The target is an EthD domain-containing protein: MDQGLLIRNPGLTPEEFSKHWYTVHAPLVVPMFLYLGVRNYEQIHAPFDLPSSSSTLNTSTFDGVVALPPPPLSGILPEGIPRWVQAYYDEVVKVDEKRFLVSEALKHIVRVTPGSVGGDVRVVIGEGKVLVDVPERVWQVWRGYEEQSGKEEEDEEGNAVVSKEA

The starting antibody Fv, numbered sequentially along its heavy (H:) and light (L:) chains, with target residues left unprefixed: VH: QVQLQESGPGLVAPSQSLSITCTVSGFSLEDRSVNWVRQPPGKGLEWLGMIDLLGSTGYNSALKSRLSISKDNSKSQVFLKMNSLHTDDTARYYCARTQNGGMGYWGQGTTLTVSS VL: DIVLTQSPASLSASVGETVTITCRASGNVDESLAWYQQKQGKSPQLLVYYVDDLQDGVPSRFSGSGSGTQYSLKINSLQPEDFGSYYCQHTDFEPSTFGGGTKLEIK

Computed backbone of the complex, before any changes:
Amino acid sequence: MDQGLLIRNPGLTPEEFSKHWYTVHAPLVVPMFLYLGVRNYEQIHAPFDLPSSSSTLNTSTFDGVVALPPPPLSGILPEGIPRWVQAYYDEVVKVDEKRFLVSEALKHIVRVTPGSVGGDVRVVIGEGKVLVDVPERVWQVWRGYEEQSGKEEEDEEGNAVVSKEA
Amino acid sequence: QVQLQESGPGLVAPSQSLSITCTVSGFSLEDRSVNWVRQPPGKGLEWLGMIDLLGSTGYNSALKSRLSISKDNSKSQVFLKMNSLHTDDTARYYCARTQNGGMGYWGQGTTLTVSS
Amino acid sequence: DIVLTQSPASLSASVGETVTITCRASGNVDESLAWYQQKQGKSPQLLVYYVDDLQDGVPSRFSGSGSGTQYSLKINSLQPEDFGSYYCQHTDFEPSTFGGGTKLEIK
Repeated sequence: MDQGLLIRNPGLTPEEFSKHWYTVHAPLVVPMFLYLGVRNYEQIHAPFDLPSSSSTLNTSTFDGVVALPPPPLSGILPEGIPRWVQAYYDEVVKVDEKRFLVSEALKHIVRVTPGSVGGDVRVVIGEGKVLVDVPERVWQVWRGYEEQSGKEEEDEEGNAVVSKEA
Repeated sequence: QVQLQESGPGLVAPSQSLSITCTVSGFSLEDRSVNWVRQPPGKGLEWLGMIDLLGSTGYNSALKSRLSISKDNSKSQVFLKMNSLHTDDTARYYCARTQNGGMGYWGQGTTLTVSS
Repeated sequence: DIVLTQSPASLSASVGETVTITCRASGNVDESLAWYQQKQGKSPQLLVYYVDDLQDGVPSRFSGSGSGTQYSLKINSLQPEDFGSYYCQHTDFEPSTFGGGTKLEIK
């Protein structure tokens, strides 16, 4: 899995960062990642280790490592995703990133090769299974964005369009 | 139906504080963010700030030292406070909620006049 | 903070003409850009979100386009109800900002 280095919001301690990232932020991401077909999502928390003695990587310059299968973070989102998914990312996920990251993840993330960093590995999604508690309210928020798109599927005359997922 | 309605004092003296309430219906404040926007007479729109579903806030950089946004989820109310009012703060104040990445839901606005 | 510069500040046009309003950003806003119409004495109304998606009920004579720092709203075949003020908005919360507005008047 490819690795991305994250920097905490300087207003948080490392412990506050780790707690928020795993218990608050990860659950917000899960509905979107499952929709996008992400089968594996891991977080690497401090303390970190470096399996190779590379002089360019310094564990004091980052606070977390996201691990995702390729293509991880390929631009903003894959082409052709529904606008309601993009809105969920922009309004829920990206807004929460400012609570615990120095800036939006995509603005500061440093991509490194697989296996560059080890540490306390916490599995969020493993082989398509969700391994963290995702509160029902998060699912309600996610479904609320999807329901808004269902109203956008009405024809030009205002008639309801029958959903294929009936 | 999603609805937002602002209420405020109408007239306030300079140096005093403003408190405006946005009452929402048709959605939970735990499910969506709410934004505040103002418009001085004959002028353009100015974003003031927002409060998200988790209670985190963001503010207009020029005004952040005077602004406070809070909410009461059980009352479906969002509060805008602004301290140290100037006559330049005379404006129509709106609350708004996003729809598909833009602000698709707006209140009617409430006018604040700051005058001695 | 992203500064949005709208051009022109005001515009006179006749019914049936096609007009284009531009919004230039001081930094890359990607797809986080919306357009609003405001008629005198009314609340703003969303026209376009994510650069080029039309809000429900907005006539197809409206279209948005652009990328990076340059964005446009085009109104084909102006109708009497299209006259008013138009605003672009950077919808990302870093913070969010509005353009200065464009007043579209009947010629």

Every structure and outcome here is computed rather than measured, with effects judged by comparing predicted interfaces.

Problem: The first design has alanine in place of H:Ser56, which touches Arg99, and arginine in place of L:Asp53, which salt-bridges Arg83. Is it predicted to bind less well than the start?

Solution: Yes, far less well, so the start remains the reference, the best design so far and the base for the next. No reliable structure emerges, but repulsion from Arg83 is plausible.

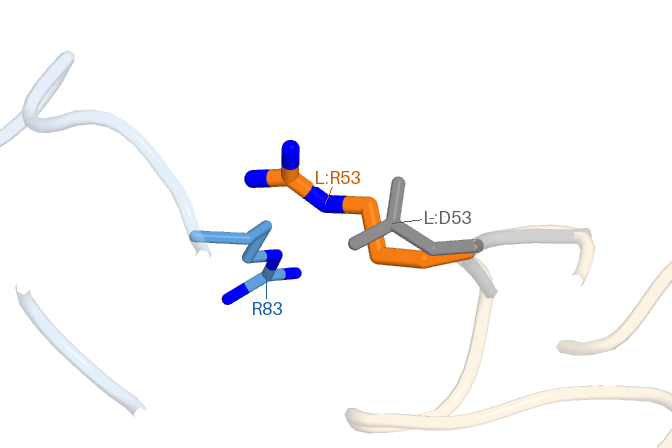
Arginine (orange) in place of L:Asp53 (gray) beside the target's Arg83 (blue), overlaid on the earlier pose. In every panel, a dashed line is a polar contact in that particular model; the description keeps to bonds found in a majority of the models.

Problem: H:Leu54 grazes Val24, Leu28, Asp96 and Arg99, and H:Arg97 grazes Gln148. Do phenylalanine and tyrosine in their respective places tighten predicted binding?

Solution: No, it weakens. The phenylalanine meets Leu28, Val95, Asp96 and Arg99, and the tyrosine hydrogen-bonds Gln148. But the antibody shifts, perhaps to fit the rings, losing contacts with Val141 and Glu91.

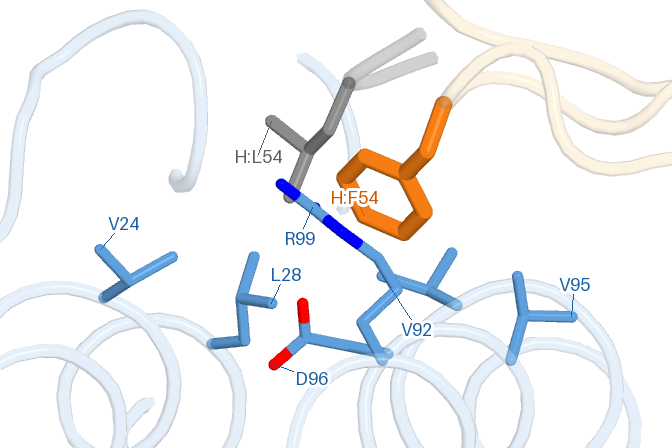
Phenylalanine in place of H:Leu54, near Leu28, Val95, Asp96 and Arg99.

Problem: H:Thr98 hydrogen-bonds Glu91, and L:Asp53 pairs with Arg83. Is serine in place of each bad news for predicted binding?

Solution: No, binding improves, and this becomes the reference. H:Ser98 rests against Glu91, and L:Ser53 hydrogen-bonds Arg83. These contacts do not explain the gain.

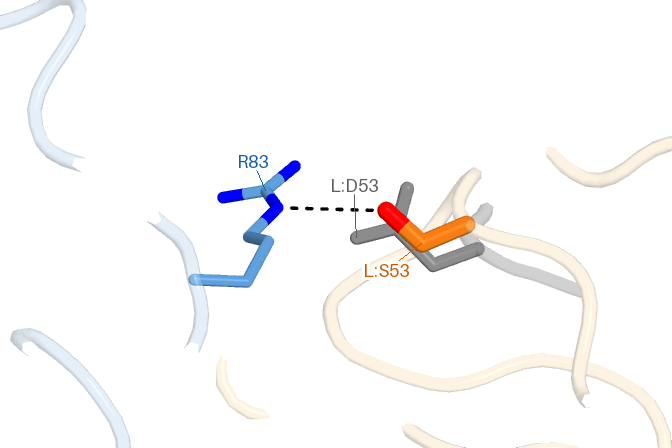
Serine in place of L:Asp53, beside Arg83.

Problem: Take serine in place of H:Asp52, which touches Val95, and aspartate in place of L:Glu94, which touches Lys98. Is this design predicted to bind less well?

Solution: No, better, and it becomes the reference. The serine keeps Val95, the aspartate only grazes Lys98, and H:Arg32 gains a hydrogen bond to Gln148. Removing a charge beside hydrophobic Val95 may help.

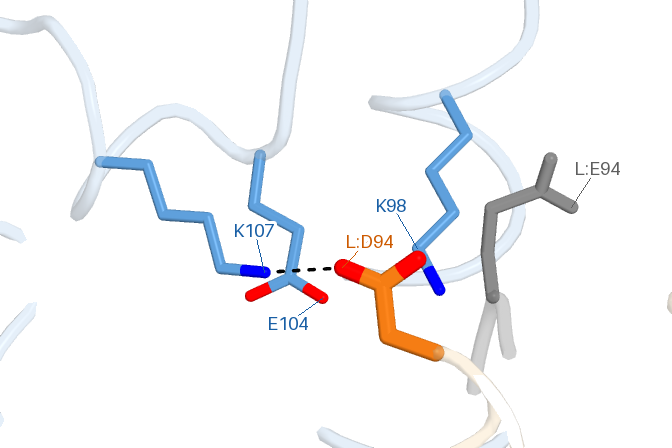
Aspartate in place of L:Glu94, near Lys98, Glu104 and Lys107.

Problem: L:Tyr49 lies against Arg83, which L:Ser53 hydrogen-bonds. With isoleucine and glutamine in their respective places, is modelled binding tighter?

Solution: No, far weaker. There is no trustworthy structure to inspect, though either mutation could disturb the fit around Arg83.

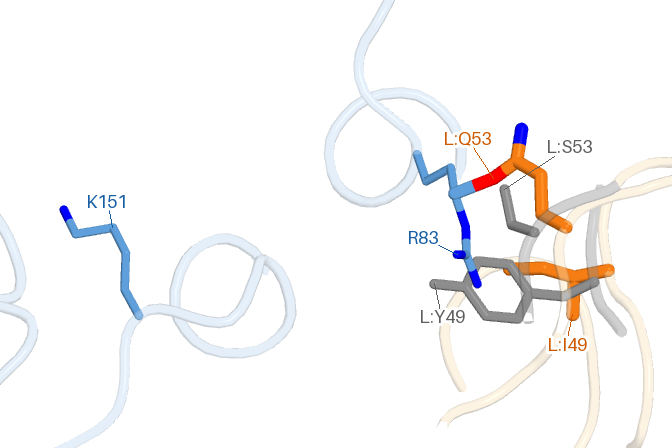
Isoleucine in place of L:Tyr49 and glutamine in place of L:Ser53, with Arg83 and Lys151.

Problem: H:Leu54 touches Asp96, while L:Tyr50 hydrogen-bonds Arg83, Gln86, Ala87 and Asp90. Are tyrosine and glutamine in their respective places bad news for predicted binding?

Solution: Yes, binding suffers greatly. H:Tyr54 adds contacts, including a hydrogen bond to Val92's backbone, but H:Leu53 loses Val92 and Val141. L:Gln50 merely rests against Arg83 and Gln86. Both the lost packing and the lost hydrogen bonds may contribute.

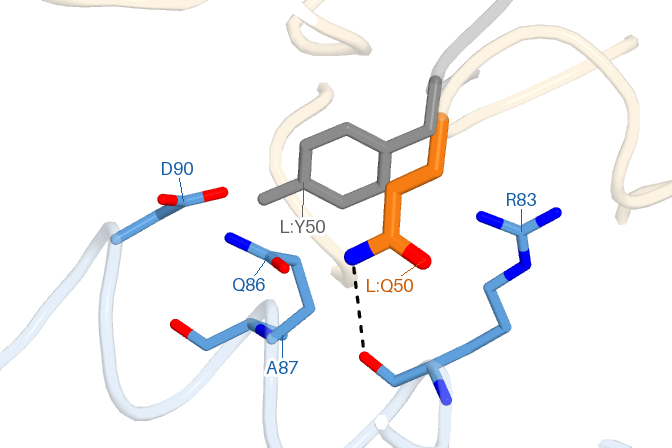
Glutamine in place of L:Tyr50, near Arg83, Gln86, Ala87 and Asp90.

Problem: Consider threonine in place of H:Ser98, which grazes Glu91, and arginine in place of L:Ser32, which grazes Asp90. Would predicted binding weaken?

Solution: No, it stays about level, and the reference stands. The threonine packs against Glu91. The arginine salt-bridges Asp90 but sits near positive Lys94, and L:Glu31 loses its bridge to Arg83, so gains and losses may cancel.

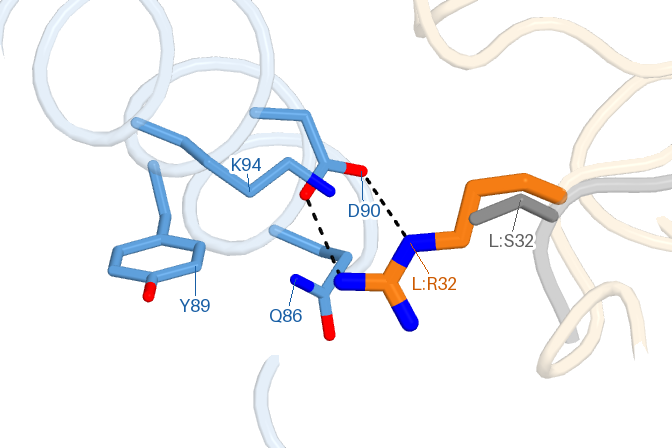
Arginine in place of L:Ser32, near Asp90 and Lys94.

Problem: H:Ser52 touches Val95, and L:Tyr50 bonds along the helix from Arg83 to Asp90. Do glycine and phenylalanine in their respective places tighten predicted binding?

Solution: No, it weakens. The glycine scarcely reaches Val95. The phenylalanine keeps the ring's packing but loses hydrogen bonds to Asp90 and the Gln86 and Ala87 backbones, suggesting that tyrosine's hydroxyl matters.

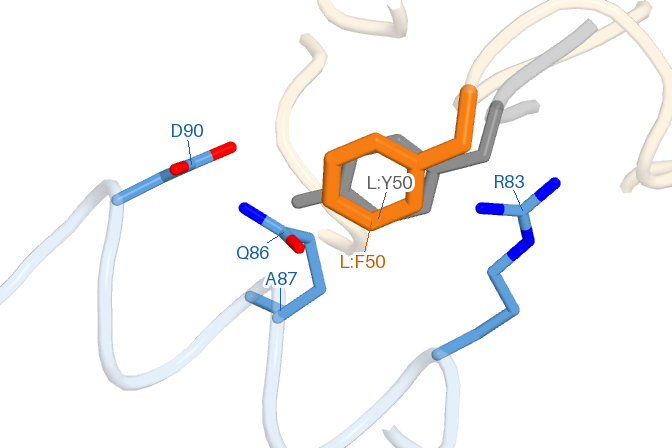
Phenylalanine in place of L:Tyr50, near Arg83, Gln86, Ala87 and Asp90.

Problem: This design has glutamine in place of H:Ser52, against Val95, and arginine in place of H:Ser56, against Arg99. Is that bad news for predicted binding?

Solution: Yes, binding falls sharply. The antibody cannot be placed reliably, so crowding at Val95 and repulsion from Arg99 are only guesses.

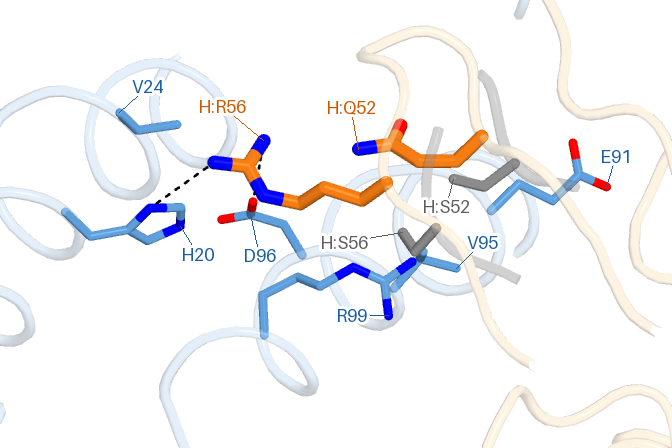
Glutamine in place of H:Ser52 and arginine in place of H:Ser56, with Val95 and Arg99.

Problem: L:Ser53 hydrogen-bonds Arg83, and L:Phe93 lies against Val95. With arginine and isoleucine in their respective places, is the design expected to bind less well?

Solution: Yes, far less well. The antibody moves, the arginine presses against Arg83, and the isoleucine leaves Val95 to graze Glu104 and Lys107. Repulsion and lost packing are likely causes.

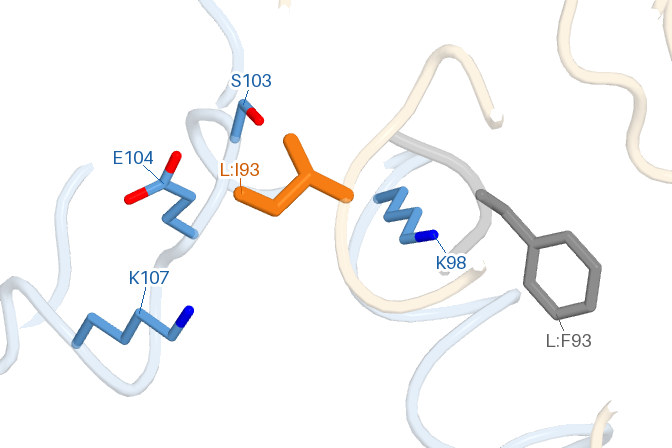
Isoleucine in place of L:Phe93, near Glu104 and Lys107, with the old binder overlaid on the new pose.

Problem: H:Tyr105 brushes Gln148, and L:Asp56 brushes Lys151. Do arginine and glycine in their respective places tighten modelled binding?

Solution: No, it weakens. The arginine just reaches Asp155 and the glycine Glu156, contacts too faint to explain the decline.

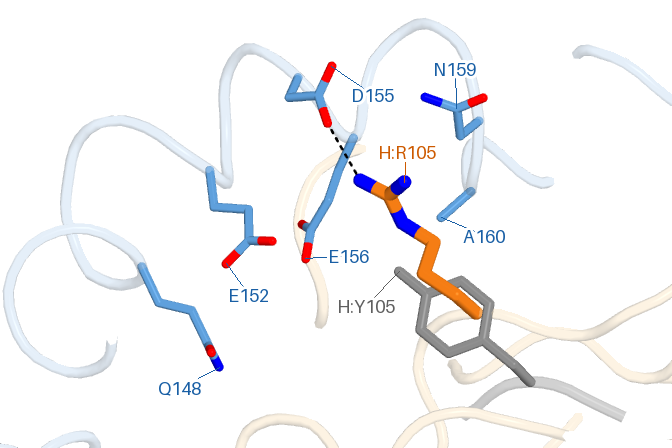
Arginine in place of H:Tyr105, near Gln148, Glu152 and Asp155.

Problem: H:Arg32 lies against Tyr145 and hydrogen-bonds Gln148 and Gly144's backbone, while L:Ser53 bonds to Arg83. Are tyrosine and glutamate in their respective places bad news for predicted binding?

Solution: Yes, binding suffers badly. The glutamate salt-bridges Arg83, but L:Tyr49 loses that residue. H:Tyr32 keeps only Gln148, and H:Asp31 loses its bridge to Arg137. These losses probably outweigh the new charge pair.

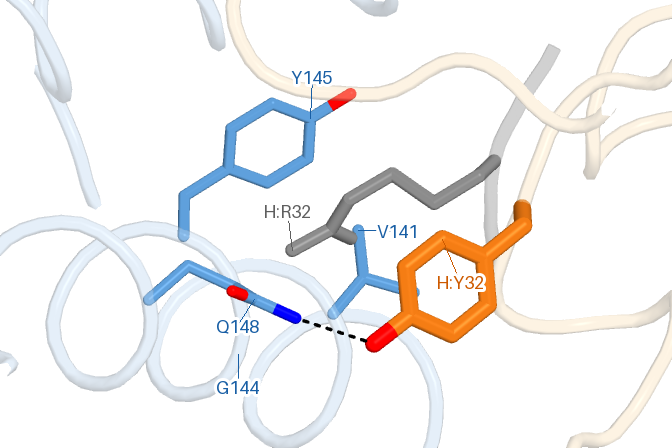
Tyrosine in place of H:Arg32, near Gly144, Tyr145 and Gln148.

Problem: Take isoleucine in place of H:Ser98, which grazes Glu91, and asparagine in place of L:Ser32, which grazes Asp90. Would predicted binding weaken?

Solution: Yes, greatly. The isoleucine presses on Glu91, and the asparagine brushes Lys94. The antibody shifts, losing hydrogen bonds to Glu91 and Gly144, perhaps because a bulky hydrophobic group suits Glu91 poorly.

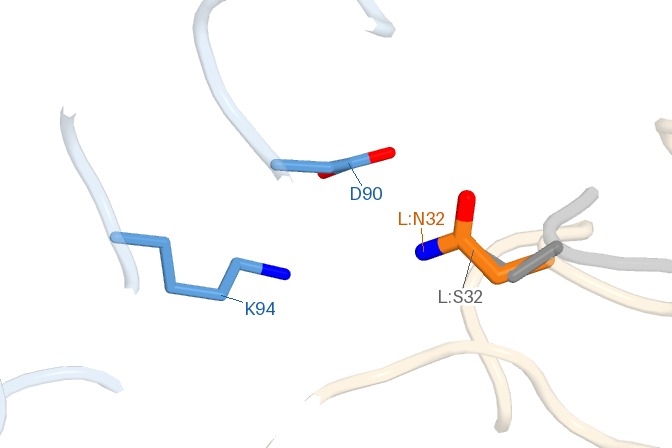
Asparagine in place of L:Ser32, near Asp90 and Lys94.

Problem: H:Tyr105 brushes Gln148, and L:Asp30 makes no lasting contact. Do histidine and glycine in their respective places tighten predicted binding?

Solution: No, it weakens. Neither newcomer steadily touches the target, leaving the cause unclear.

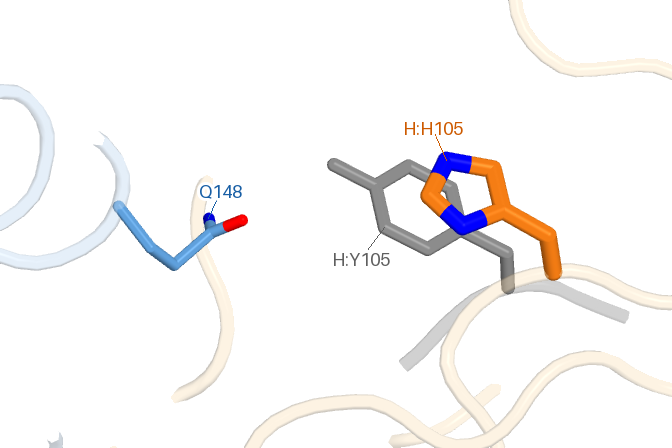
Histidine in place of H:Tyr105, near Gln148.

Problem: H:Arg32 holds Gly144, Tyr145 and Gln148, and H:Gly101's backbone bonds to Glu91. Are tyrosine and serine in their respective places bad news for predicted binding?

Solution: Yes, binding drops steeply. The serine preserves the backbone bond, but the tyrosine again keeps only Gln148. The repeated loss suggests the arginine matters, although it is never replaced alone.

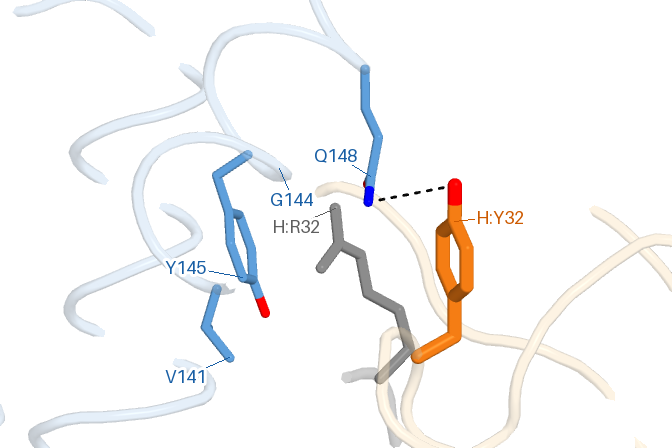
Tyrosine in place of H:Arg32, with Val141, Gly144, Tyr145 and Gln148.

Problem: Consider threonine in place of H:Ser56, which touches Arg99, and arginine in place of L:Ser32, which grazes Asp90. Is this design predicted to bind less well?

Solution: No, better, and it becomes the reference. The threonine packs against Val95, Lys98 and Arg99, H:Thr57's backbone bonds to Lys98, and the arginine salt-bridges Asp90. Threonine's extra methyl group may improve the fit, but neither mutation is tested alone.

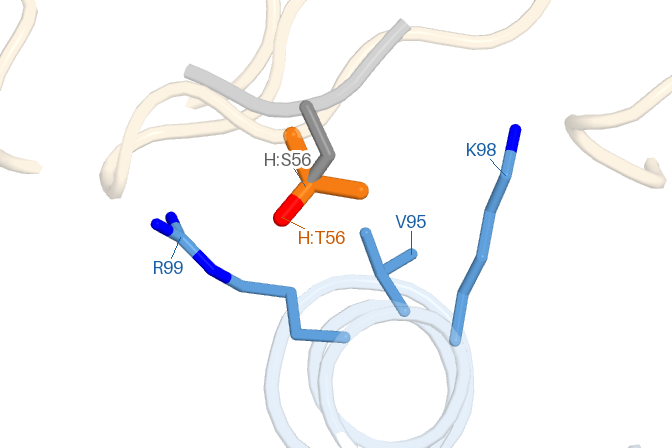
Threonine in place of H:Ser56, near Val95, Lys98 and Arg99.

This last design is the best overall and is predicted to bind far better than the start. It carries H:Ser52, H:Thr56, H:Ser98, L:Arg32, L:Ser53 and L:Asp94: VH: QVQLQESGPGLVAPSQSLSITCTVSGFSLEDRSVNWVRQPPGKGLEWLGMISLLGTTGYNSALKSRLSISKDNSKSQVFLKMNSLHTDDTARYYCARSQNGGMGYWGQGTTLTVSS VL: DIVLTQSPASLSASVGETVTITCRASGNVDERLAWYQQKQGKSPQLLVYYVDSLQDGVPSRFSGSGSGTQYSLKINSLQPEDFGSYYCQHTDFDPSTFGGGTKLEIK

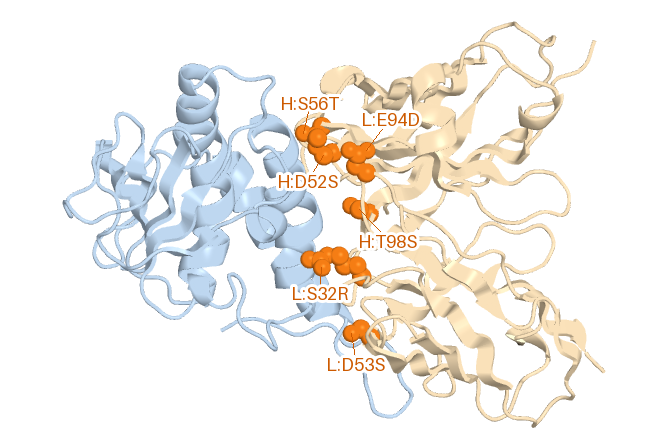
The final complex, with the target pale blue, the binder pale orange and the changed side chains as orange spheres.

The predictions favor a binder that follows the target from Arg83 to Arg99. That means a ring with a hydroxyl at L:50, aromatic packing from L:Tyr49 and L:Phe93, and small polar side chains at L:53, H:52, H:56 and H:98. Along the helix from Arg137 to Gln148, they favor keeping the long, hydrogen-bonding H:Arg32, acidic H:Glu30 and H:Asp31 facing Arg137, and hydrophobic H:Leu53 between Val92 and Val141.

They disfavor positive charge facing Arg83 or Arg99, added bulk at H:52 or H:98, and rings at H:54, whose new contacts come with losses nearby. Because the mutations come in pairs, each preference remains an inference.